# Substitutions in a nanobody designed against a DUF4180 protein

The target is a DUF4180 domain-containing protein from an uncultured Porphyromonas species, possibly a single domain of it. The binder is a 126-residue nanobody, numbered sequentially rather than by an antibody scheme. Every structure and outcome here is computed, and no binding measurements are involved.

Target sequence: MKVQTHQVGGRLLAEILSDQVILGTVEDALDLIGNMSYQGFDGVMVYEHNVPPEFFVLRNRLAGEILQKFAQYALSLTLIGDFGPYASPSLRDFIRESNARGQIRFVSTLEEALR

Starting design: EVQLQASGGGLVQAGGSLRLSCAASGRTFSSYTMAWFRQAPGKEREFVTAISWNGGSTSYTDSVKGRFTISRDNAKNTVYLEMNSLKPEDTAVYYCATKESRSPFVTPLEEFYNYWGQGTQVTVSS

Predicted starting complex, target first:
């Protein structure tokens, strides 16, 4: 597992480079948040495969609970990937609303994540 | 339901070394992140170091990097802290703490640790 640092417009962003699920539970999210906040990061970028498929099934509340923890600790989260395979009207609305607020973003490329 | 016993503290001269141990009992140790915190007289408790459940990740506060080494022996349910080049500023009660986690990211935030040992006193004389 590797963490690559990006500095963008005065913000320090961590890109998580791992083949593993990193945000599988709320406890996993707290470990990541605590670690990144302590090092002074303003945001974290993870890939689609770093979350379990259950993340995209909104009725199980996993995504909502994880994202609430990122908001609570003022740490941005960006998910990079292709979210089309999970598409439902509720997920599309959730992604659109989340991207509009900007703290939690769903993007398709690293270049978009760094903007 | 996890019980932690910290030991190995004592009085040592500046420049000396100590090895602390934290033995765990109760539940299986192999799914737990382990950390050391310390509290000097009149100060807030602070993070020293942590090690992930499999030993694959470690973190150290800046003031101990290069001098302290954390390790674990899961067969013995024990975590060790090797402290070298000790300074008077290292004088504190050292606490081991743990939380259930298989994350490769170890947190230095004490509020996330669920089980705490009694602590062991380390005194470094000038």
């Amino acid at each position: 597992m590797k963490v690559q640092t990006h500095q963008v417009g005065g913000r320090l962003l961590a890109e998580i480079l791992s083949d593993q699920v990193i945000l599988g539970t709320v406890e996993d999210a707290l470990d990541l948040i605590g670690n990144m906040s302590y090092q002074g990061f303003d945001g974290v970028m993870v890939y689609e495969h770093n979350v379990p498929p259950e993340f995209f099934v909104l009725r199980n509340r996993l995504a909502g609970e994880i994202l609430q923890k990122f908001a609570q600790y003022a740490l941005s989260l960006t998910l990079i990937g292709d979210f089309g395979p999970y598409a439902s009207p509720s997920l599309r609305d959730f992604i659109r609303e989340s991207n509009a607020r900007g703290q939690i973003r769903f993007v398709s490329t690293l270049e978009e994540a760094l903007r | 339901e996890v019980q932690l016993q910290a030991s190995g503290g004592g009085l040592v001269q500046a420049g000396g070394s100590l090895r602390l141990s934290c033995a765990a009992s109760g539940r299986t140790f192999s799914s737990y992140t382990m950390a050391w915190f310390r509290q000097a007289p009149g100060k807030e408790r602070e993070f020293v170091t942590a090690i992930s459940w499999n030993g694959g990740s470690t973190s150290y506060t800046d003031s101990v990097k290069g001098r302290f080494t954390i390790s674990r022996d899961n067969a013995k349910n024990t975590v060790y802290l090797e402290m070298n080049s000790l300074k008077p500023e290292d004088t504190a009660v050292y606490y081991c703490a743990t939380k259930e986690s298989r994350s490769p990211f170890v947190t230095p935030l004490e509020e996330f640790y669920n089980y705490w040992g009694q602590g062991t006193q380390v005194t470094v004389s000038s």

The starting design sits mainly through CDR3, which lies along the target's helical stretch from E27 to Y38. At the acidic end, binder K99 forms salt bridges with E27 and D31, while S101 hydrogen-bonds to D31 and S103 rests against it. Binder F105 reaches into a largely hydrophobic pocket lined by target M1, V3, I16, I22, L32, N35 and M36.

Further along the loop, V106 makes a backbone hydrogen bond to target N35, T107 and L109 cover G34, and F112 lies against L30 and Y73. Target Y38 meets binder P108 and hydrogen-bonds to framework T61.

## 1. K99R

K99R ranks lower than the starting design. Arginine keeps the salt bridges to target E27 and D31 and adds a hydrogen bond to the E27 backbone, so the contacts do not explain the drop. The starting design remains the running best.

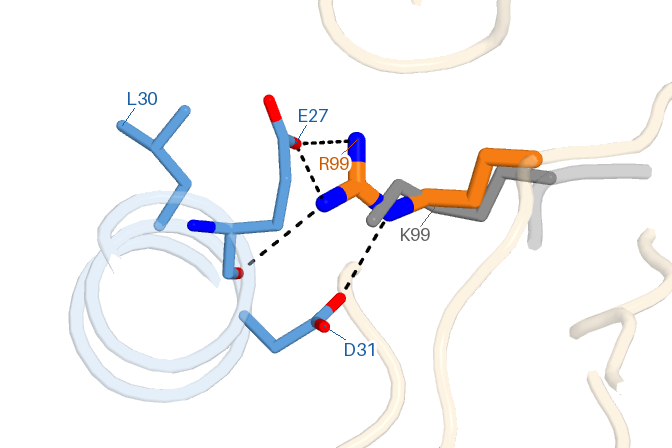
K99R near target E27, L30 and D31, with the old side chain gray, the new one orange and target residues blue. Throughout, dashed lines are the polar contacts of just the one model drawn; a bond that most other predictions lack is treated as absent in the text.

## 2. F105L

F105L is predicted to diminish binding sharply, and is dropped. The phenylalanine reaches from target I16 to L32 and M36, whereas the leucine variant cannot be placed reliably. Leucine is hydrophobic too, but probably too small for this pocket.

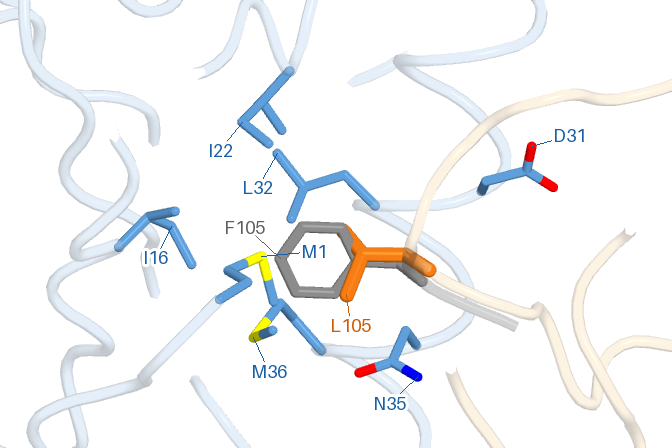
F105L among target M1, I16, I22, D31, L32, N35 and M36.

## 3. P104L

P104L ranks higher and becomes the running best. Proline touches target M1 and I22; leucine keeps I22 and trades M1 for Q20, while binder P108 gains contact with N35. Removing the proline ring may let the loop settle more comfortably.

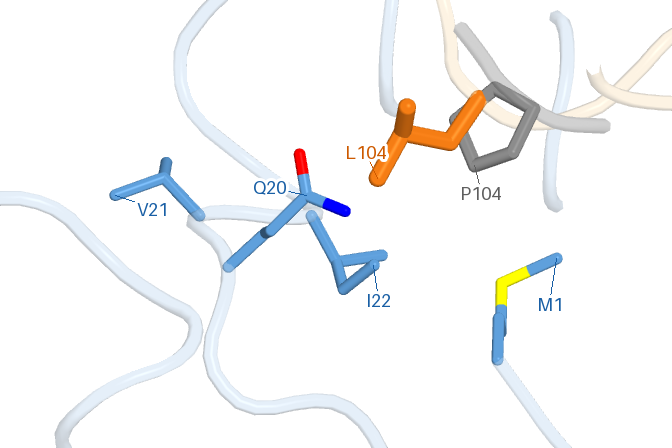
P104L beside target M1, Q20, V21 and I22.

## 4. K99R, S101H and P108T

Together, K99R, S101H and P108T are predicted to be strongly deleterious. The original residues supply the salt bridges, a hydrogen bond to target D31, and packing against G34, N35 and Y38. The variant has no dependable binding mode, and the blame cannot be apportioned.

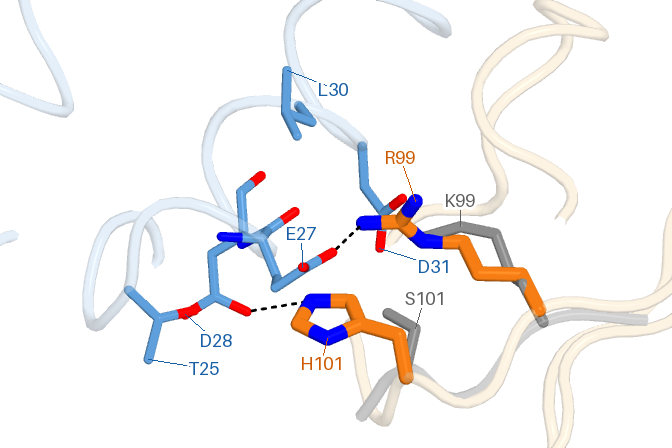
S101H and K99R with target T25, E27, D28, L30 and D31.

## 5. L104T, V106I and F112M

The combination of L104T, V106I and F112M is predicted to boost binding, and all three carry forward. T104 gives up target Q20 and I22 and only grazes M1. I106 preserves the backbone hydrogen bond to N35. M112 keeps L30 and Y73 and also reaches G34, perhaps because a flexible chain follows the helix more closely than a ring.

Elsewhere, binder T107 picks up contact with G34, P108 leaves N35, and framework F47 and T61 lose their contacts with Y38. No single substitution can be credited.

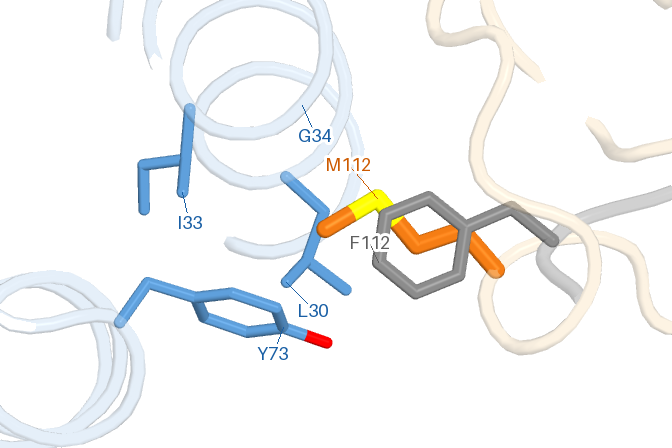
F112M against target L30, I33, G34 and Y73.

## 6. L109K

With L109K, the design ranks far lower than the running best. Leucine spans target G34 and Y73, but lysine retains only G34. Glycine leaves the helix surface exposed, and a charged side chain is probably a poor cover for it.

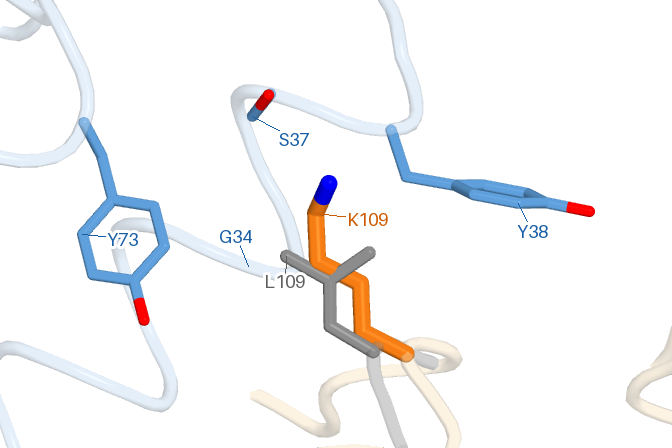
L109K near target G34, S37, Y38 and Y73.

## 7. F105N

F105N is predicted to be highly deleterious. The ring's packing against target I16, I22, L32 and M36 gives way to an uncertain placement of the binder. A small polar amide presumably can neither fill the pocket nor repay the cost of burial.

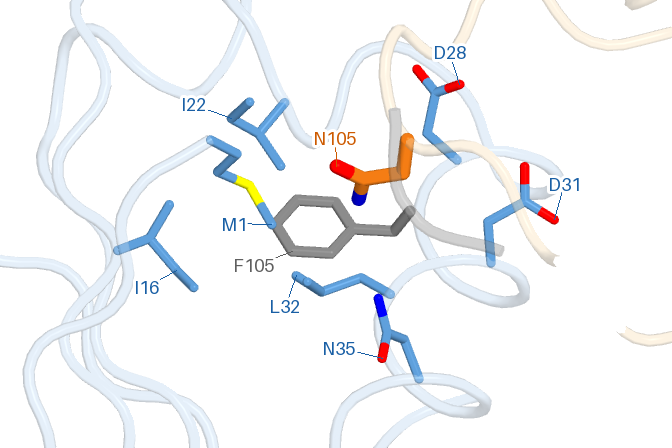
F105N with target M1, I16, I22, D28, D31, L32 and N35.

## 8. T107Y

A large loss of binding is predicted for T107Y. Threonine fits against target D31 and G34, a helical turn apart, and the tyrosine variant yields no trustworthy complex. There may be no room for a ring so close to the helix.

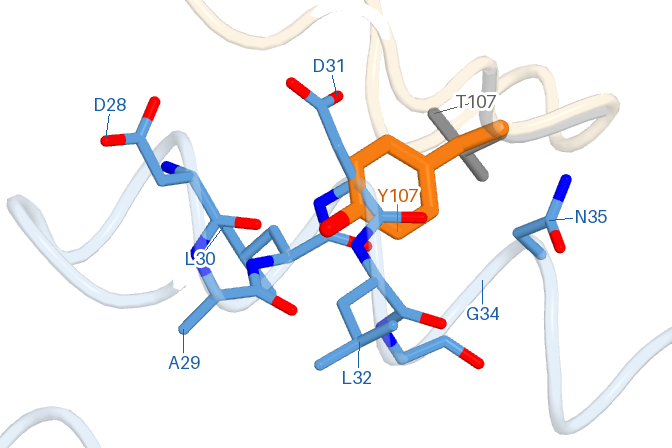
T107Y laid onto the earlier design's pose, with target residues D28 through N35.

## 9. E111M

The E111M variant ranks much lower. Glutamate only brushes target Y73, whereas methionine packs against it. That added contact does not account for the result, and E111 stays.

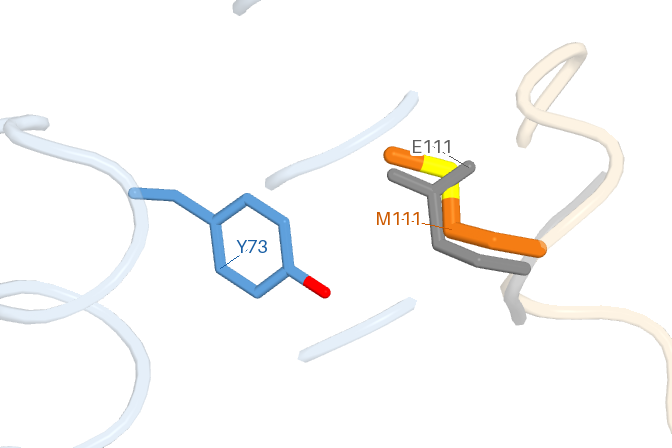
E111M beside target Y73.

## 10. S101R, S103R and T104V

S101R, S103R and T104V are jointly predicted to diminish binding greatly. Both serines engage target D31 and T104 skims M1, but the variant finds no convincing position. Arginines might seem suited to an acidic patch, yet may be too bulky here; the valine's effect cannot be separated from theirs.

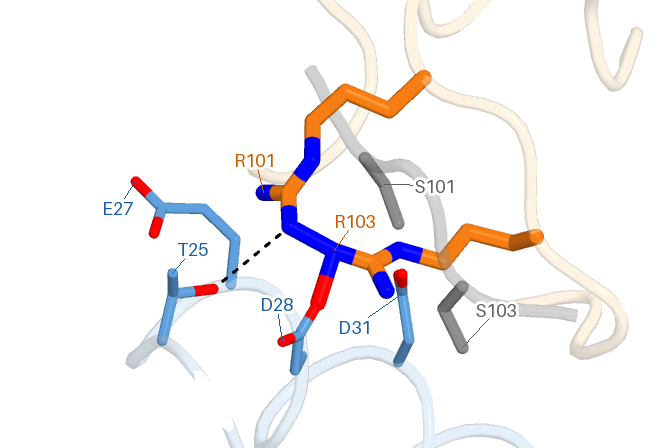
S103R and S101R near target T25, E27, D28 and D31.

## 11. R102H

R102H is predicted to be beneficial and joins the running best. Arginine makes only glancing contact with target D28, while the histidine variant forms a backbone hydrogen bond to it. The gain may therefore come from how the main chain sits, rather than from charge pairing.

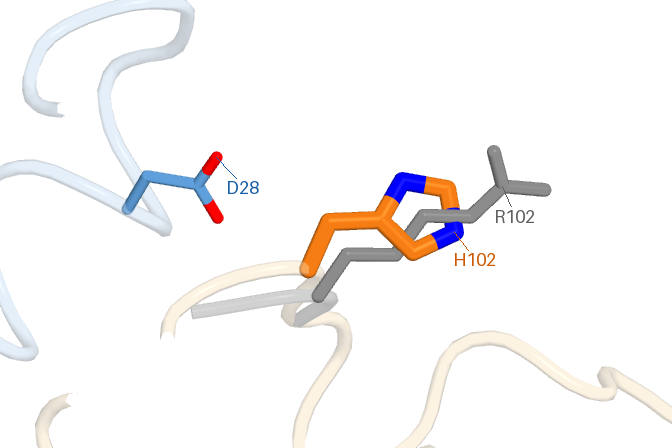
R102H next to target D28.

## 12. E111W

For E111W, the prediction is strongly deleterious. Tryptophan turns a marginal contact with target Y73 into packing and a hydrogen bond, but binder L109 loses its own contact there. Methionine also fares badly, so the shared cause may be the loss of glutamate's charge or the added hydrophobic bulk.

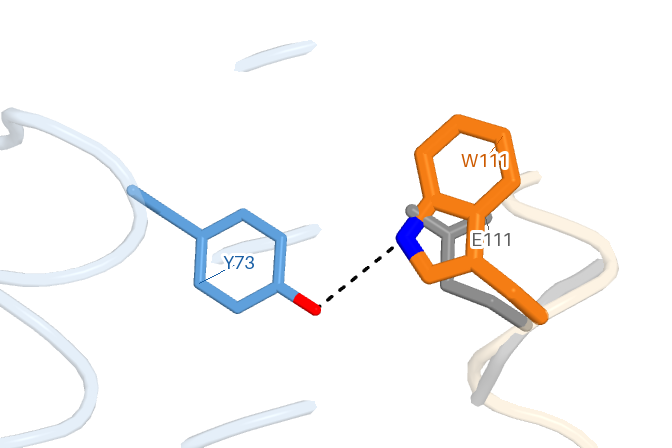
E111W beside target Y73.

## 13. F105I

F105I ranks lower than the running best. Isoleucine still meets target M1, I22, D31, L32 and N35, but falls short of V3, I16 and M36. Binder L109 shifts from Y73 to Y38, M112 leaves G34, and S103 exchanges packing for a hydrogen bond to D31. As with leucine and asparagine, an underfilled pocket is the likely problem.

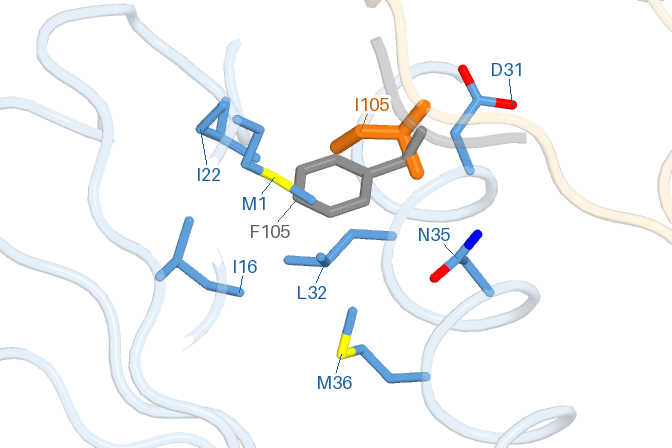
F105I among target M1, I16, I22, D31, L32, N35 and M36.

## 14. T107H

Predicted binding diminishes steeply with T107H. Threonine's fit against target D31 and G34 is replaced by an unresolved binding mode. Histidine is smaller than tyrosine, but its ring probably crowds the helix too.

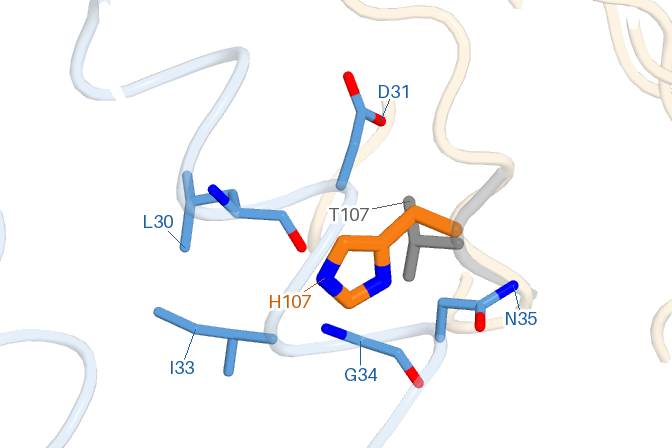
T107H laid onto the earlier design's pose, with target L30, D31, I33, G34 and N35.

## 15. L109S

L109S ranks far lower. Leucine bridges target G34 and Y73, and with serine the binder cannot be docked with confidence. Taken with lysine, this suggests a need for a nonpolar side chain large enough to reach both.

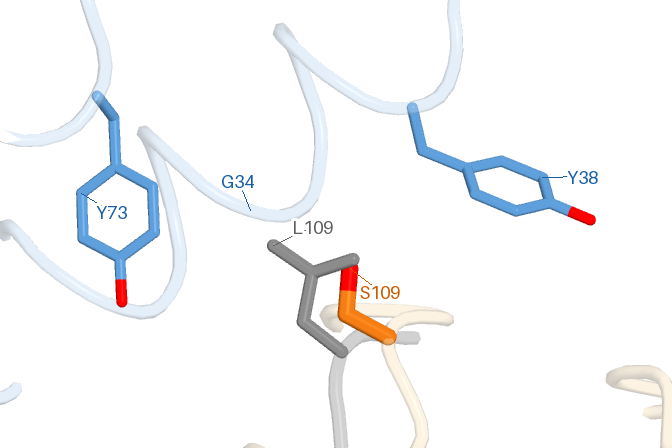
L109S near target G34, Y38 and Y73.

## 16. K99R, S101P and T104A

Combining K99R, S101P and T104A is predicted to be severely deleterious. The running best engages target E27 and D31 through K99 and S101, with T104 just reaching M1; the variant's placement is unreliable. Proline lacks serine's hydroxyl and constrains the backbone, but K99R ranks lower even alone, so the cause remains open.

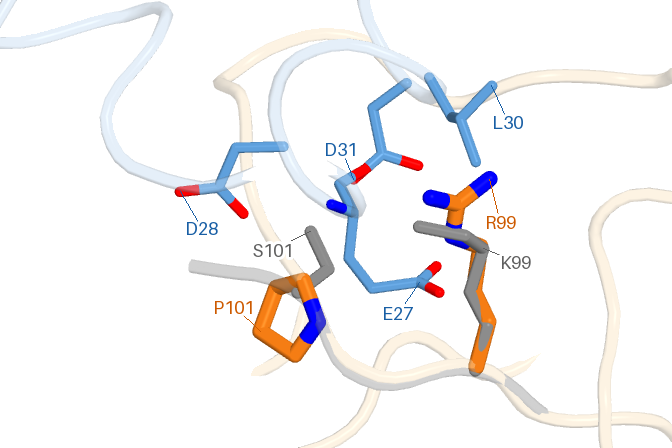
K99R and S101P laid onto the earlier design's pose, with target E27, D28, L30 and D31.

## 17. T107S

The T107S variant ranks much lower. Serine keeps target G34 but loses D31, and binder L109 comes away from Y73, although S101 gains a hydrogen bond to D28. Threonine's methyl group seems to complete a snug fit that serine leaves loose and rings overfill.

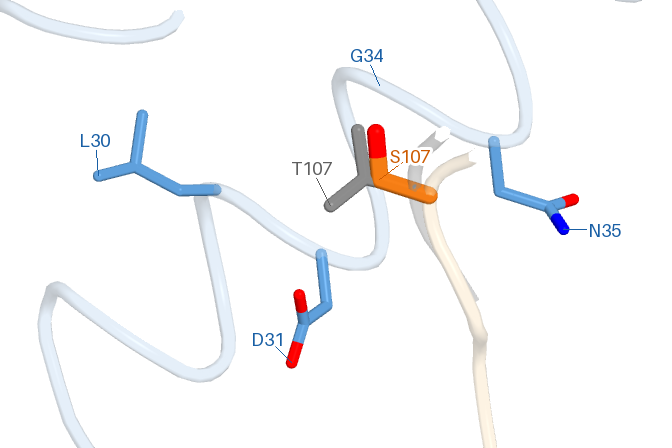
T107S against target L30, D31, G34 and N35.

## 18. K99Y

K99Y is predicted to diminish binding markedly. Lysine pairs with target E27 and D31 and hydrogen-bonds to the E27 backbone, while the tyrosine variant has no well-defined complex. Losing the positive charge is a plausible cause, though arginine's result suggests that shape matters as well.

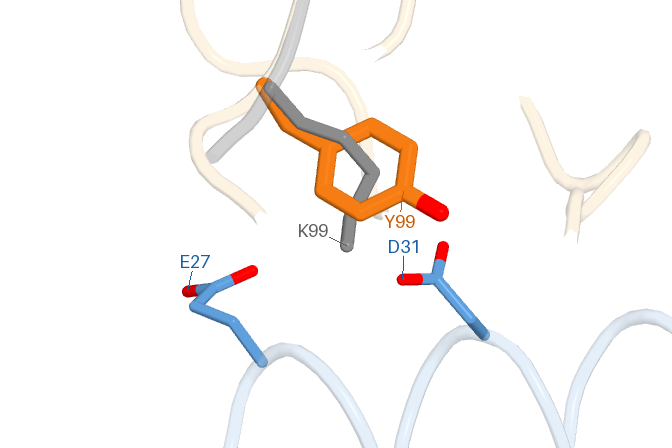
K99Y laid onto the earlier design's pose, with target E27 and D31.

## The final design

The best design comes from variant 11 and differs from the start by R102H, P104T, V106I and F112M. It ranks far higher than the starting design, and its interface is predicted with confidence.

Final sequence: EVQLQASGGGLVQAGGSLRLSCAASGRTFSSYTMAWFRQAPGKEREFVTAISWNGGSTSYTDSVKGRFTISRDNAKNTVYLEMNSLKPEDTAVYYCATKESHSTFITPLEEMYNYWGQGTQVTVSS

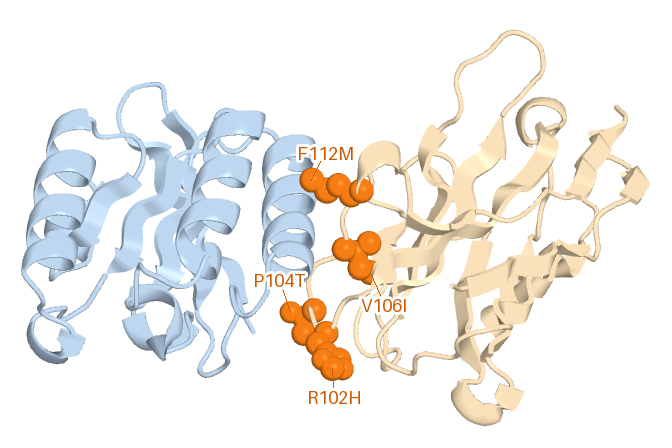
The whole final complex, with the target pale blue, the binder pale orange and side chains that differ from the start as orange spheres.

## What this target wants from a binder

The predictions favor a CDR3 that follows the E27 to Y38 helical stretch and fills the neighboring pocket with phenylalanine at binder position 105. Smaller side chains there, aliphatic or polar, all rank lower.

At the target's acidic patch, they favor lysine at 99 for E27 and D31, and histidine over arginine at 102 beside D28. The serines at 101 and 103 are worth keeping, although they are only ever replaced in combination with other substitutions.

Over target G34, the preference is for close, largely nonpolar packing: threonine at 107, and leucine at 109 reaching across to Y73. Binder M112 covers L30, G34 and Y73, I106 holds N35 through a backbone hydrogen bond, and P108 rests on Y38, but none is tested alone. Position 104 appears more tolerant.

The predictions argue against rings or serine at 107, lysine or serine at 109, and arginine or tyrosine at 99. They also disfavor large hydrophobic replacements for E111, even when these add contact with the target.